Target, a type II toxin-antitoxin system RelE/ParE family toxin from Cryobacterium: MSFTLLLTREAASGLSILETKPQLVGRLKRVRTALGRLQLNPDDPALRSHKYVSLAGKKGEAVWDSYIEHRTPTAGRIYWHYGPGLDRITVVIITPHP

Starting nanobody binder, numbered sequentially along the chain: QVQLVESGGGLVQAGGSLRLSCAASGRTSSIDTMGWFRQAPGKERESVAAIDIGSGSTHYADSVKGRFTISRDNSKNTVYLQMNSLKPEDTAVYYCAALARDPSRGGKPPRYWGQGTQVTVSS

Co-folded model of the target and the binder:
Amino acid sequence: MSFTLLLTREAASGLSILETKPQLVGRLKRVRTALGRLQLNPDDPALRSHKYVSLAGKKGEAVWDSYIEHRTPTAGRIYWHYGPGLDRITVVIITPHP
Amino acid sequence: QVQLVESGGGLVQAGGSLRLSCAASGRTSSIDTMGWFRQAPGKERESVAAIDIGSGSTHYADSVKGRFTISRDNSKNTVYLQMNSLKPEDTAVYYCAALARDPSRGGKPPRYWGQGTQVTVSS
């Protein structure tokens, strides 16, 4: 059973910018791949997910930090939390901002 | 790994109440969220209620809001589903579920399931 991804306004804005700029197509592909992995399995080894203690969700949810590309730390990160519910993941921010 | 054991299912008349329990054991410190799914015959499994173990924040399906309450005990290893004002459409197998990270699972999804408990609401 996969997760439904919800995006905050911040995350959705970042993704929208990637989708509208042809020069960013390579980055968009990597972000979409990472989001797909997150949706199917947040414990996918390529994501190297770990808790990020400096952020919490609106209702206090633990925030996780995942790599967009596991062998390229500068490729960016996805910050997310489980919920609301057992079947959803909320994507909080995608870094770096385009 | 995490094991989940449900109890409290049964037969009840419409308008009645039932309380489900789910006890977690094993790597319980890795549990982020616990809650309940249900599956009626011929239907897909649907989320019913969830509680964030750390914060206590709760979430409910629209179909059960105001009638069902999820809670946890002081240990945070047991969650309960209080089901009030039961309707025949609540008839289903109820599954306890947990979201818990376990790196030793070789990248398998982080969701664990109980065995399920039958709830039958007669009219």
């Amino acid at each position: 059973m996969s997760f439904t991804l919800l995006l905050t306004r911040e995350a959705a804005s970042g993704l929208s910018i990637l989708e509208t700029k042809p020069q960013l197509v390579g980055r968009l592909k990597r972000v979409r791949t990472a989001l797909g992995r997150l949706q199917l399995n947040p414990d996918d080894p390529a994501l190297r997910s770990h808790k990020y203690v400096s952020l919490a969700g609106k209702k206090g949810e633990a925030v996780w930090d995942s790599y967009i590309e596991h062998r390229t730390p500068t490729a960016g990160r996805i910050y997310w939390h489980y919920g609301p519910g057992l079947d959803r993941i909320t994507v909080v921010i995608i870094t770096p901002h385009p | 790994q995490v094991q989940l054991v449900e109890s409290g299912g049964g037969l009840v008349q419409a308008g009645g109440s039932l309380r489900l329990s789910c006890a977690a054991s094993g790597r319980t410190s890795s549990i982020d969220t616990m809650g309940w799914f249900r599956q009626a015959p011929g239907k897909e499994r649907e989320s019913v209620a969830a509680i964030d173990i750390g914060s206590g924040s709760t979430h409910y399906a629209d179909s059960v809001k105001g009638r069902f309450t999820i809670s946890r005990d002081n240990s945070k290893n047991t969650v309960y589903l209080q089901m009030n004002s039961l309707k025949p459409e609540d008839t289903a197998v109820y599954y306890c579920a947990a979201l818990a990270r376990d790196p030793s699972r070789g990248g398998k999804p982080p969701r664990y399931w109980g065995q399920g408990t039958q709830v039958t609401v007669s009219s």

All structures and binding effects here were computed from predicted models of the interface, not measured.

## Design 1: D32S and P110T

In the starting binder, the first lead, D32 of CDR1 formed a salt bridge with target K51 and lay against target Y82, while P110 of CDR3 rested on target P42. Together, D32S and P110T were expected to reduce affinity. The model could not place this binder reliably. Losing the charge pair or the rigid proline ring could have been responsible.

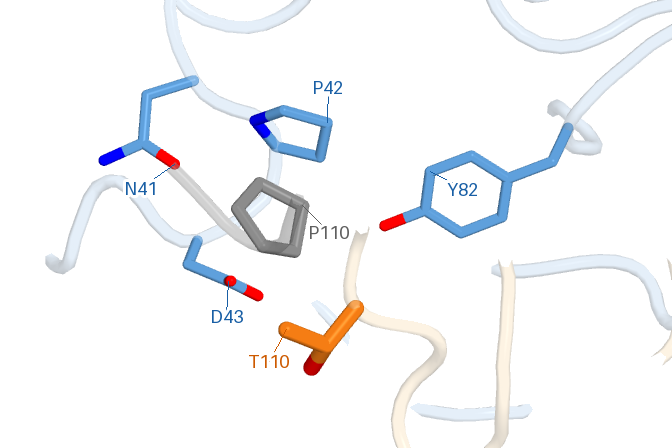
P110T near target N41, P42, D43 and Y82, with the old side chain in gray, the new one in orange and target residues in blue. In every panel, a dashed line is a polar contact in that particular model; the description keeps to bonds found in a majority of the models.

## Design 2: H59E and G107A

The binder's H59, in CDR2, contacted target P84 and G85 and hydrogen-bonded to target R88. Its G107, in CDR3, made a backbone hydrogen bond to target N41. The predicted effect of H59E with G107A was strongly negative, and no dependable binding mode emerged. Glutamate might have paired with the arginine but lacked histidine's flat packing surface, and alanine may have restricted the loop.

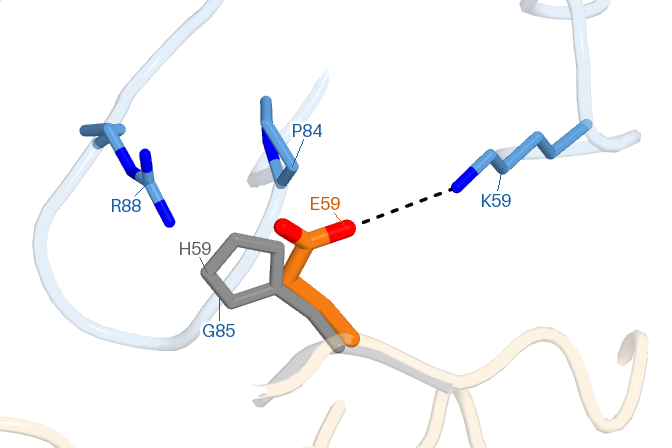
H59E with target K59, P84, G85 and R88.

## Design 3: P109Y and R111I

Both substitutions fell in CDR3. P109 only grazed target L40 and N41, whereas R111 hydrogen-bonded to the backbone of target M1 and L86 and lay against target M1 and F3. The pair was predicted to destabilize the complex severely, leaving its geometry uncertain. Isoleucine cannot donate side-chain hydrogen bonds, a plausible cost, though replacing the proline may also have mattered.

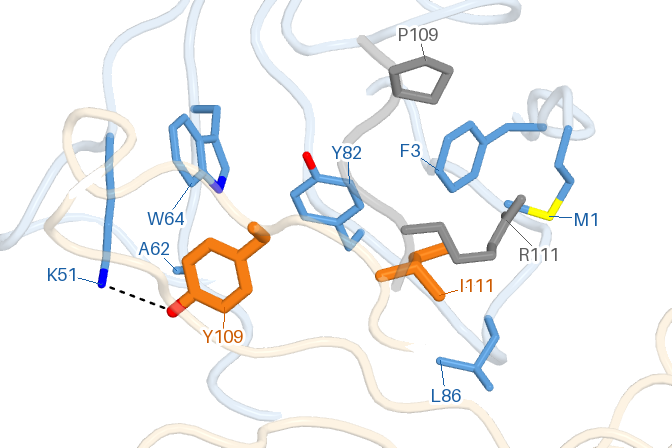
R111I and P109Y with target M1, F3, W64, Y82 and L86.

## Design 4: G107F

G107F alone put a large ring on the CDR3 residue whose backbone bonded to target N41. The calculation disfavored it and gave no trustworthy placement. Glycine can adopt backbone angles that other residues resist, so this loop may have needed its flexibility or its small size.

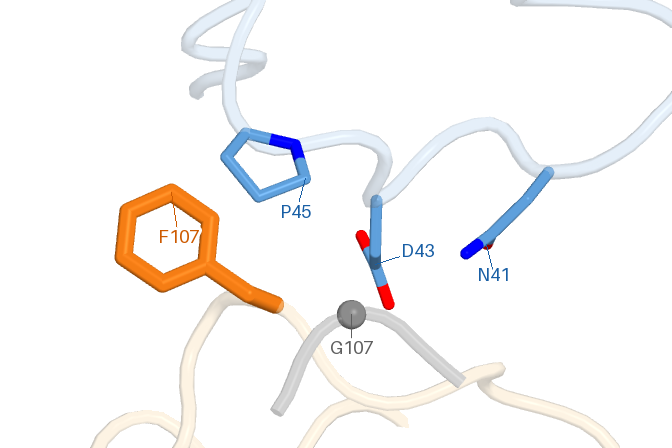
G107F beside target N41, D43 and P45.

## Design 5: L99N and R111E

The binder's L99, at the base of CDR3, sat against the hydrophobic target residues F3, Y82 and L86, and its R111 bonded to the backbone of target M1 and L86. L99N with R111E was expected to reduce affinity sharply. No reliable complex was modelled. Asparagine is a poor match for an oily patch, and glutamate cannot donate arginine's hydrogen bonds, so either could explain the result.

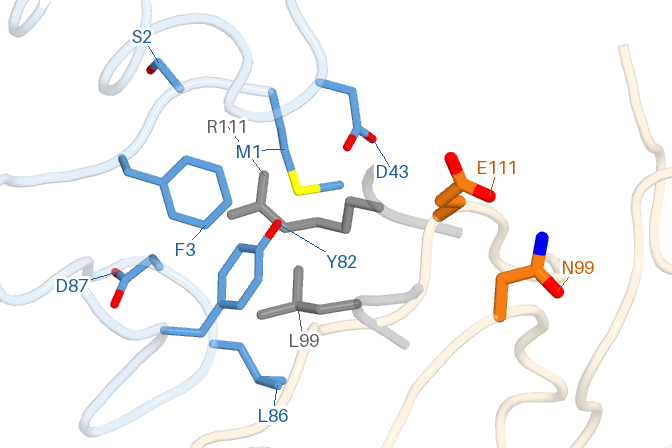
R111E and L99N with target M1, F3, Y82 and L86.

## Design 6: K108F

K108 of CDR3 made only glancing contact with target N41 and D43. With K108F, predicted binding was essentially unchanged, and the starting binder remained the current lead.

The interface nevertheless rearranged. The binder shifted, and F108 settled against target P42, D43, W64, W80 and Y82. Binder R105 gained a salt bridge to target D43, and binder P109 met target Y82. In exchange, binder D32 left target Y82, and binder S55 lost its hold on target K59 and G60. The new aromatic packing may simply have offset these losses.

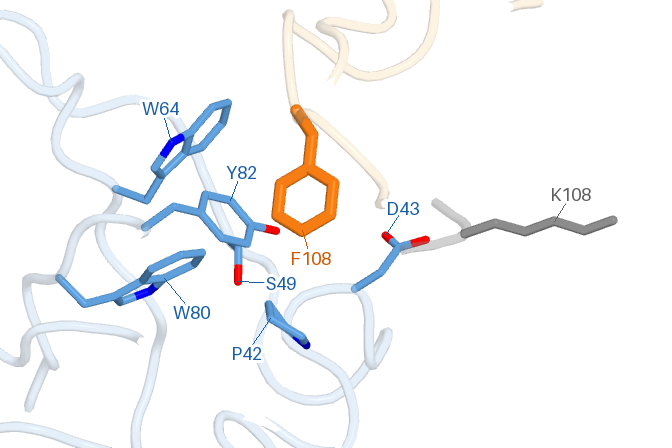
K108F among target P42, D43, W64, W80 and Y82, with the old binder overlaid on the new pose.

## Design 7: L99V

L99V shortened the CDR3 side chain that touched target F3, Y82 and L86 while keeping it hydrophobic. It was predicted to diminish binding greatly, and the binder's position became uncertain. Hydrophobicity alone was evidently insufficient: the patch probably called for leucine's reach and shape.

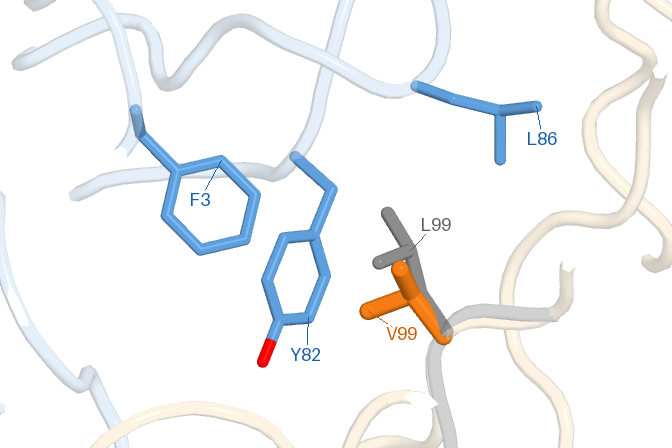
L99V overlaid on the earlier pose, with target F3, Y82 and L86.

## Design 8: D102L and P110L

Two CDR3 residues became leucine: D102, which brushed target D43, and P110, which rested on target P42. The calculation strongly disfavored this design and found no convincing arrangement. Such modest contacts did not explain so large an effect, although the loop's own shape may have been disturbed.

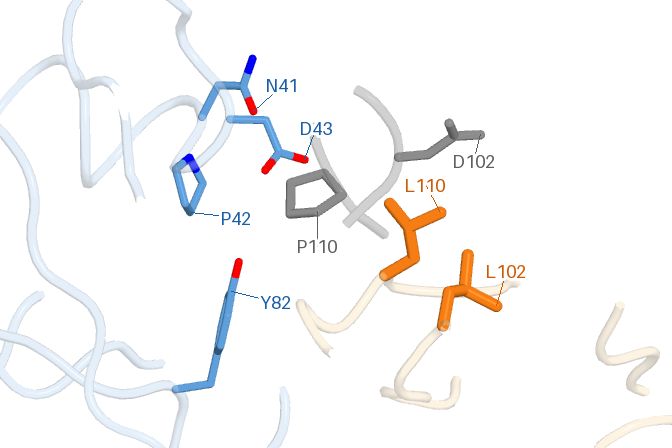
P110L and D102L near target N41, P42, D43 and Y82.

## Design 9: M34L

M34 of CDR1 had only marginal contact with target L86. The predicted effect of M34L was strongly negative, with no reliable placement of the binder. The contacts offered no explanation. This position usually points into a nanobody's core, so a branched side chain may have altered the support beneath the loops.

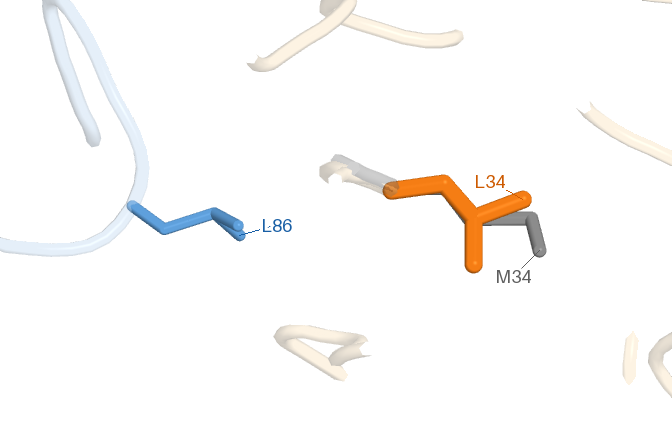
M34L and target L86.

## Design 10: S57G and P110Q

The binder's S57, in CDR2, touched target K59, and its P110 touched target P42. The calculation was about neutral toward S57G with P110Q, so neither was retained.

Neither new residue kept a consistent target contact, and the binder shifted. Its R105 and K108 formed salt bridges with target D43 and its T33 reached target G85, while its D32 and S55 lost the same contacts as in design 6. The new charge pairs may have compensated, and proline was apparently dispensable at position 110.

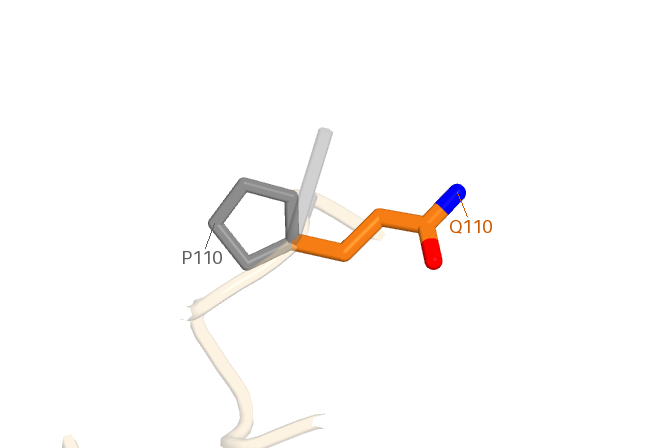
P110Q with the old binder overlaid on the new pose and no target residue near enough to draw.

## Design 11: K108F and P110Y

This design combined substitutions at CDR3 residues K108, which grazed target N41 and D43, and P110, which lay on target P42. K108F with P110Y was predicted to boost binding, and the design became the current lead.

In a shifted pose, F108 nestled against target P42, D43, S49, W64 and W80, while Y110 contacted and hydrogen-bonded to target D43. Binder R105 added a salt bridge to that aspartate. Binder P109 met target W64 and made a backbone hydrogen bond to target Y82. Binder D32 and S55 again gave up their contacts with target Y82, K59 and G60.

Because K108F alone had been neutral, the tyrosine seemed to tip the balance, perhaps by securing target D43 beside the aromatic packing. P110Y was never tested without F108.

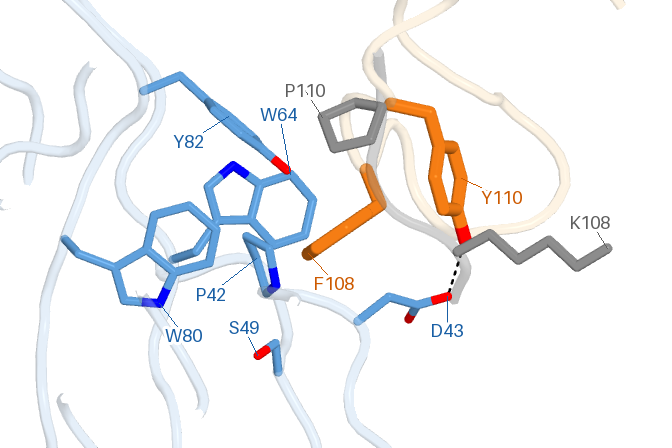
K108F and P110Y with target P42, D43, S49, W64, W80 and Y82, the old binder overlaid on the new pose.

## Design 12: L99K and P109I

In the current lead, L99 contacted target Y82 and L86, and P109 lay against target W64 and Y82 with a backbone bond to the latter. L99K with P109I was predicted to destabilize the complex markedly, and no credible pose remained. Lysine probably brought an unpaired charge to the hydrophobic patch, while losing proline may have loosened CDR3. Their effects could not be separated.

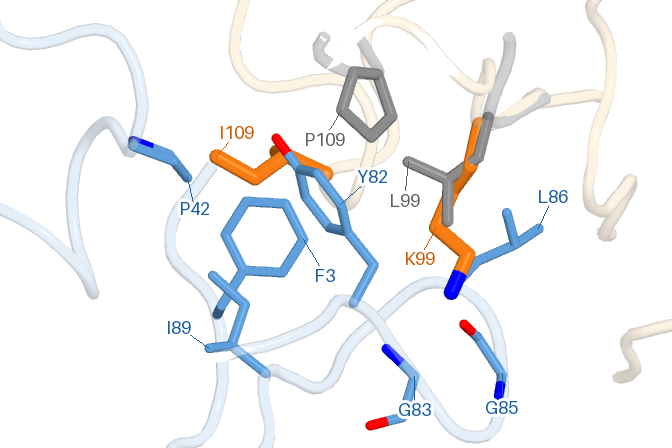
P109I and L99K overlaid on the earlier pose, with target F3, P42, Y82 and L86.

## Design 13: G35L

G35, at the end of CDR1, made slight contact with target L86. G35L was expected to reduce affinity substantially, and the model could not settle on a binding mode. The absence of a side chain here may have left room for the target loop carrying L86, room that leucine would fill.

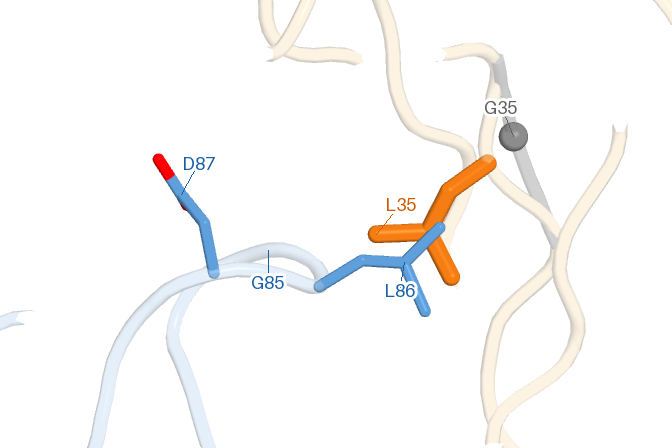
G35L overlaid on the earlier pose, beside target G85, L86 and D87.

## Design 14: R105W and G107D

In CDR3, R105 formed a salt bridge with target D43, and G107 now skimmed target W64. R105W with G107D had a large negative predicted effect and yielded no dependable structure for the complex. The pair removed a positive charge and added a negative one near an acidic target loop. It also replaced a glycine that the loop may have needed, as design 4 had suggested.

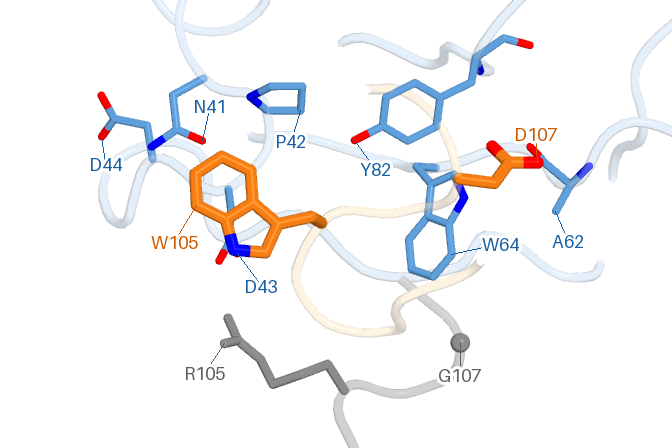
R105W and G107D overlaid on the earlier pose, with target D43, D44, W64 and Y82.

## Design 15: D32E and M34W

By this stage, D32 of CDR1 had no persistent target contact, and nearby M34 still only brushed target L86. D32E with M34W was favored by the calculation, and both were carried forward in the current lead.

E32 stayed free of the target and W34 barely reached target L86, but binder T33, between them, gained contact with target G85. The benefit may have been indirect, through a repositioned CDR1. Tryptophan might support that loop in a way leucine had not, but neither substitution could be credited individually.

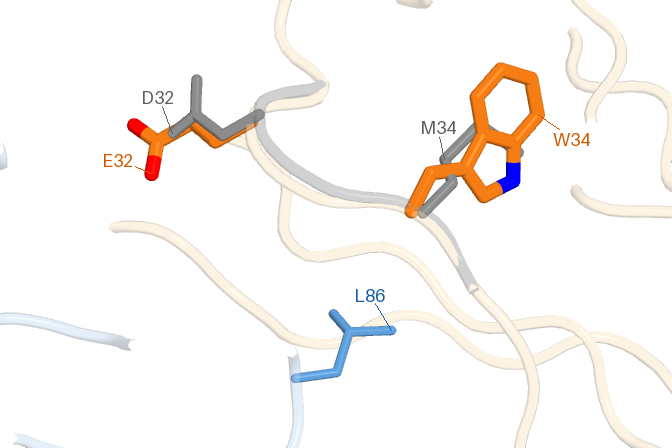
M34W and D32E with target L86.

## Design 16: G35E and Y110E

The binder's G35 lay just within reach of target L86, and its Y110 contacted and hydrogen-bonded to target D43. Changing both to glutamate was predicted to diminish binding drastically. The complex could not be modelled with confidence. E35 may have crowded the target loop, as suspected for leucine, and E110 would have swapped a hydrogen-bond donor for a charge that repels aspartate.

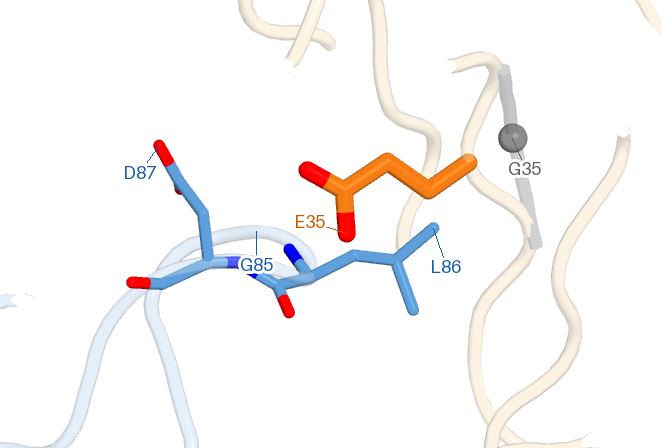
G35E overlaid on the earlier pose, beside target G85, L86 and D87.

## Design 17: S57E

In the current lead, S57 of CDR2 scarcely touched target K59. S57E was expected to enhance affinity, and this design took over as the current lead. E57 lay against the target lysine and formed a salt bridge with it. Glutamate's length and charge probably turned a marginal contact into a useful one, consistent with how little had seemed to depend on serine in design 10.

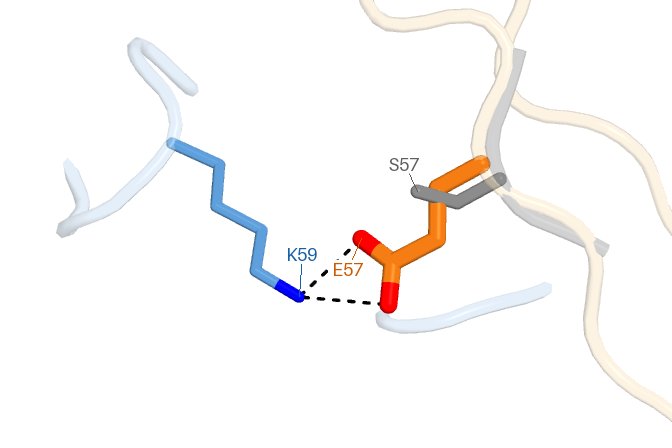
S57E and target K59.

## Design 18: R111L

R111 of CDR3 still hydrogen-bonded to the backbone of target M1 and L86 and contacted target F3. The calculation strongly disfavored R111L. Leucine only grazed target M1 and L86, the binder's framework residues R45 and W113 lost target M1, and binder E57 lost its packing against target K59. Arginine's hydrogen bonds probably anchored the target's N-terminus and L86 loop, which would also fit the isoleucine and glutamate designs.

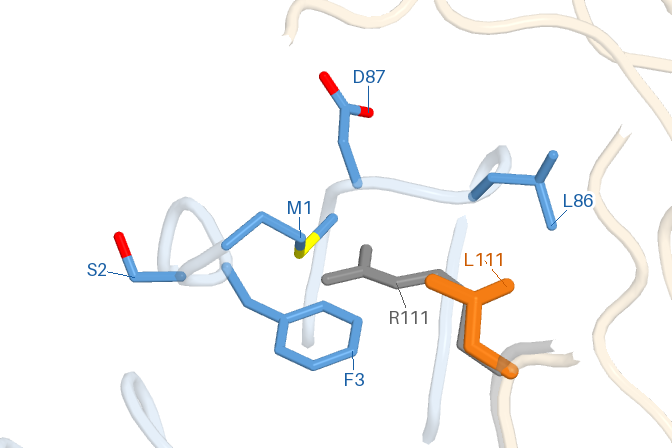
R111L with target M1, S2, F3, L86 and D87.

## The final binder

Design 17 was the best overall, carrying D32E, M34W, S57E, K108F and P110Y. Its predicted binding was far better than that of the starting nanobody, although the modelled interface was only moderately confident.

Final sequence: QVQLVESGGGLVQAGGSLRLSCAASGRTSSIETWGWFRQAPGKERESVAAIDIGSGETHYADSVKGRFTISRDNSKNTVYLQMNSLKPEDTAVYYCAALARDPSRGGFPYRYWGQGTQVTVSS

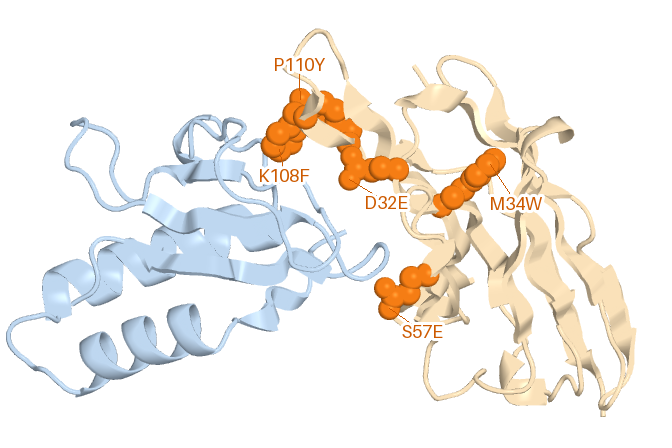
The whole final complex, with the target in pale blue, the binder in pale orange and side chains that differ from the start as orange spheres.

## What this target wants

The predictions favored a CDR3 that combined aromatic packing with polar bonds. Binder F108 and P109 covered the target surface around W64, W80 and Y82, while binder R105 and Y110 offered a positive charge and a hydroxyl to target D43. Two original binder residues appeared especially important: leucine at 99, against target Y82, and arginine at 111, bonded to the backbone of target M1 and L86.

The target's loop from P84 to D87 was cradled by binder T33, F37, S47, A50 and H59, and target M1 by binder R45 and W113. The calculation also favored an acidic side chain at binder position 57, facing target K59, and the E32 and W34 pair in CDR1.

The predictions argued against adding side chains at binder G35 or G107, making L99 shorter or polar, replacing R111, or placing leucine at binder position 34. Extra negative charge near target D43 was also disfavored, though only in designs with paired substitutions.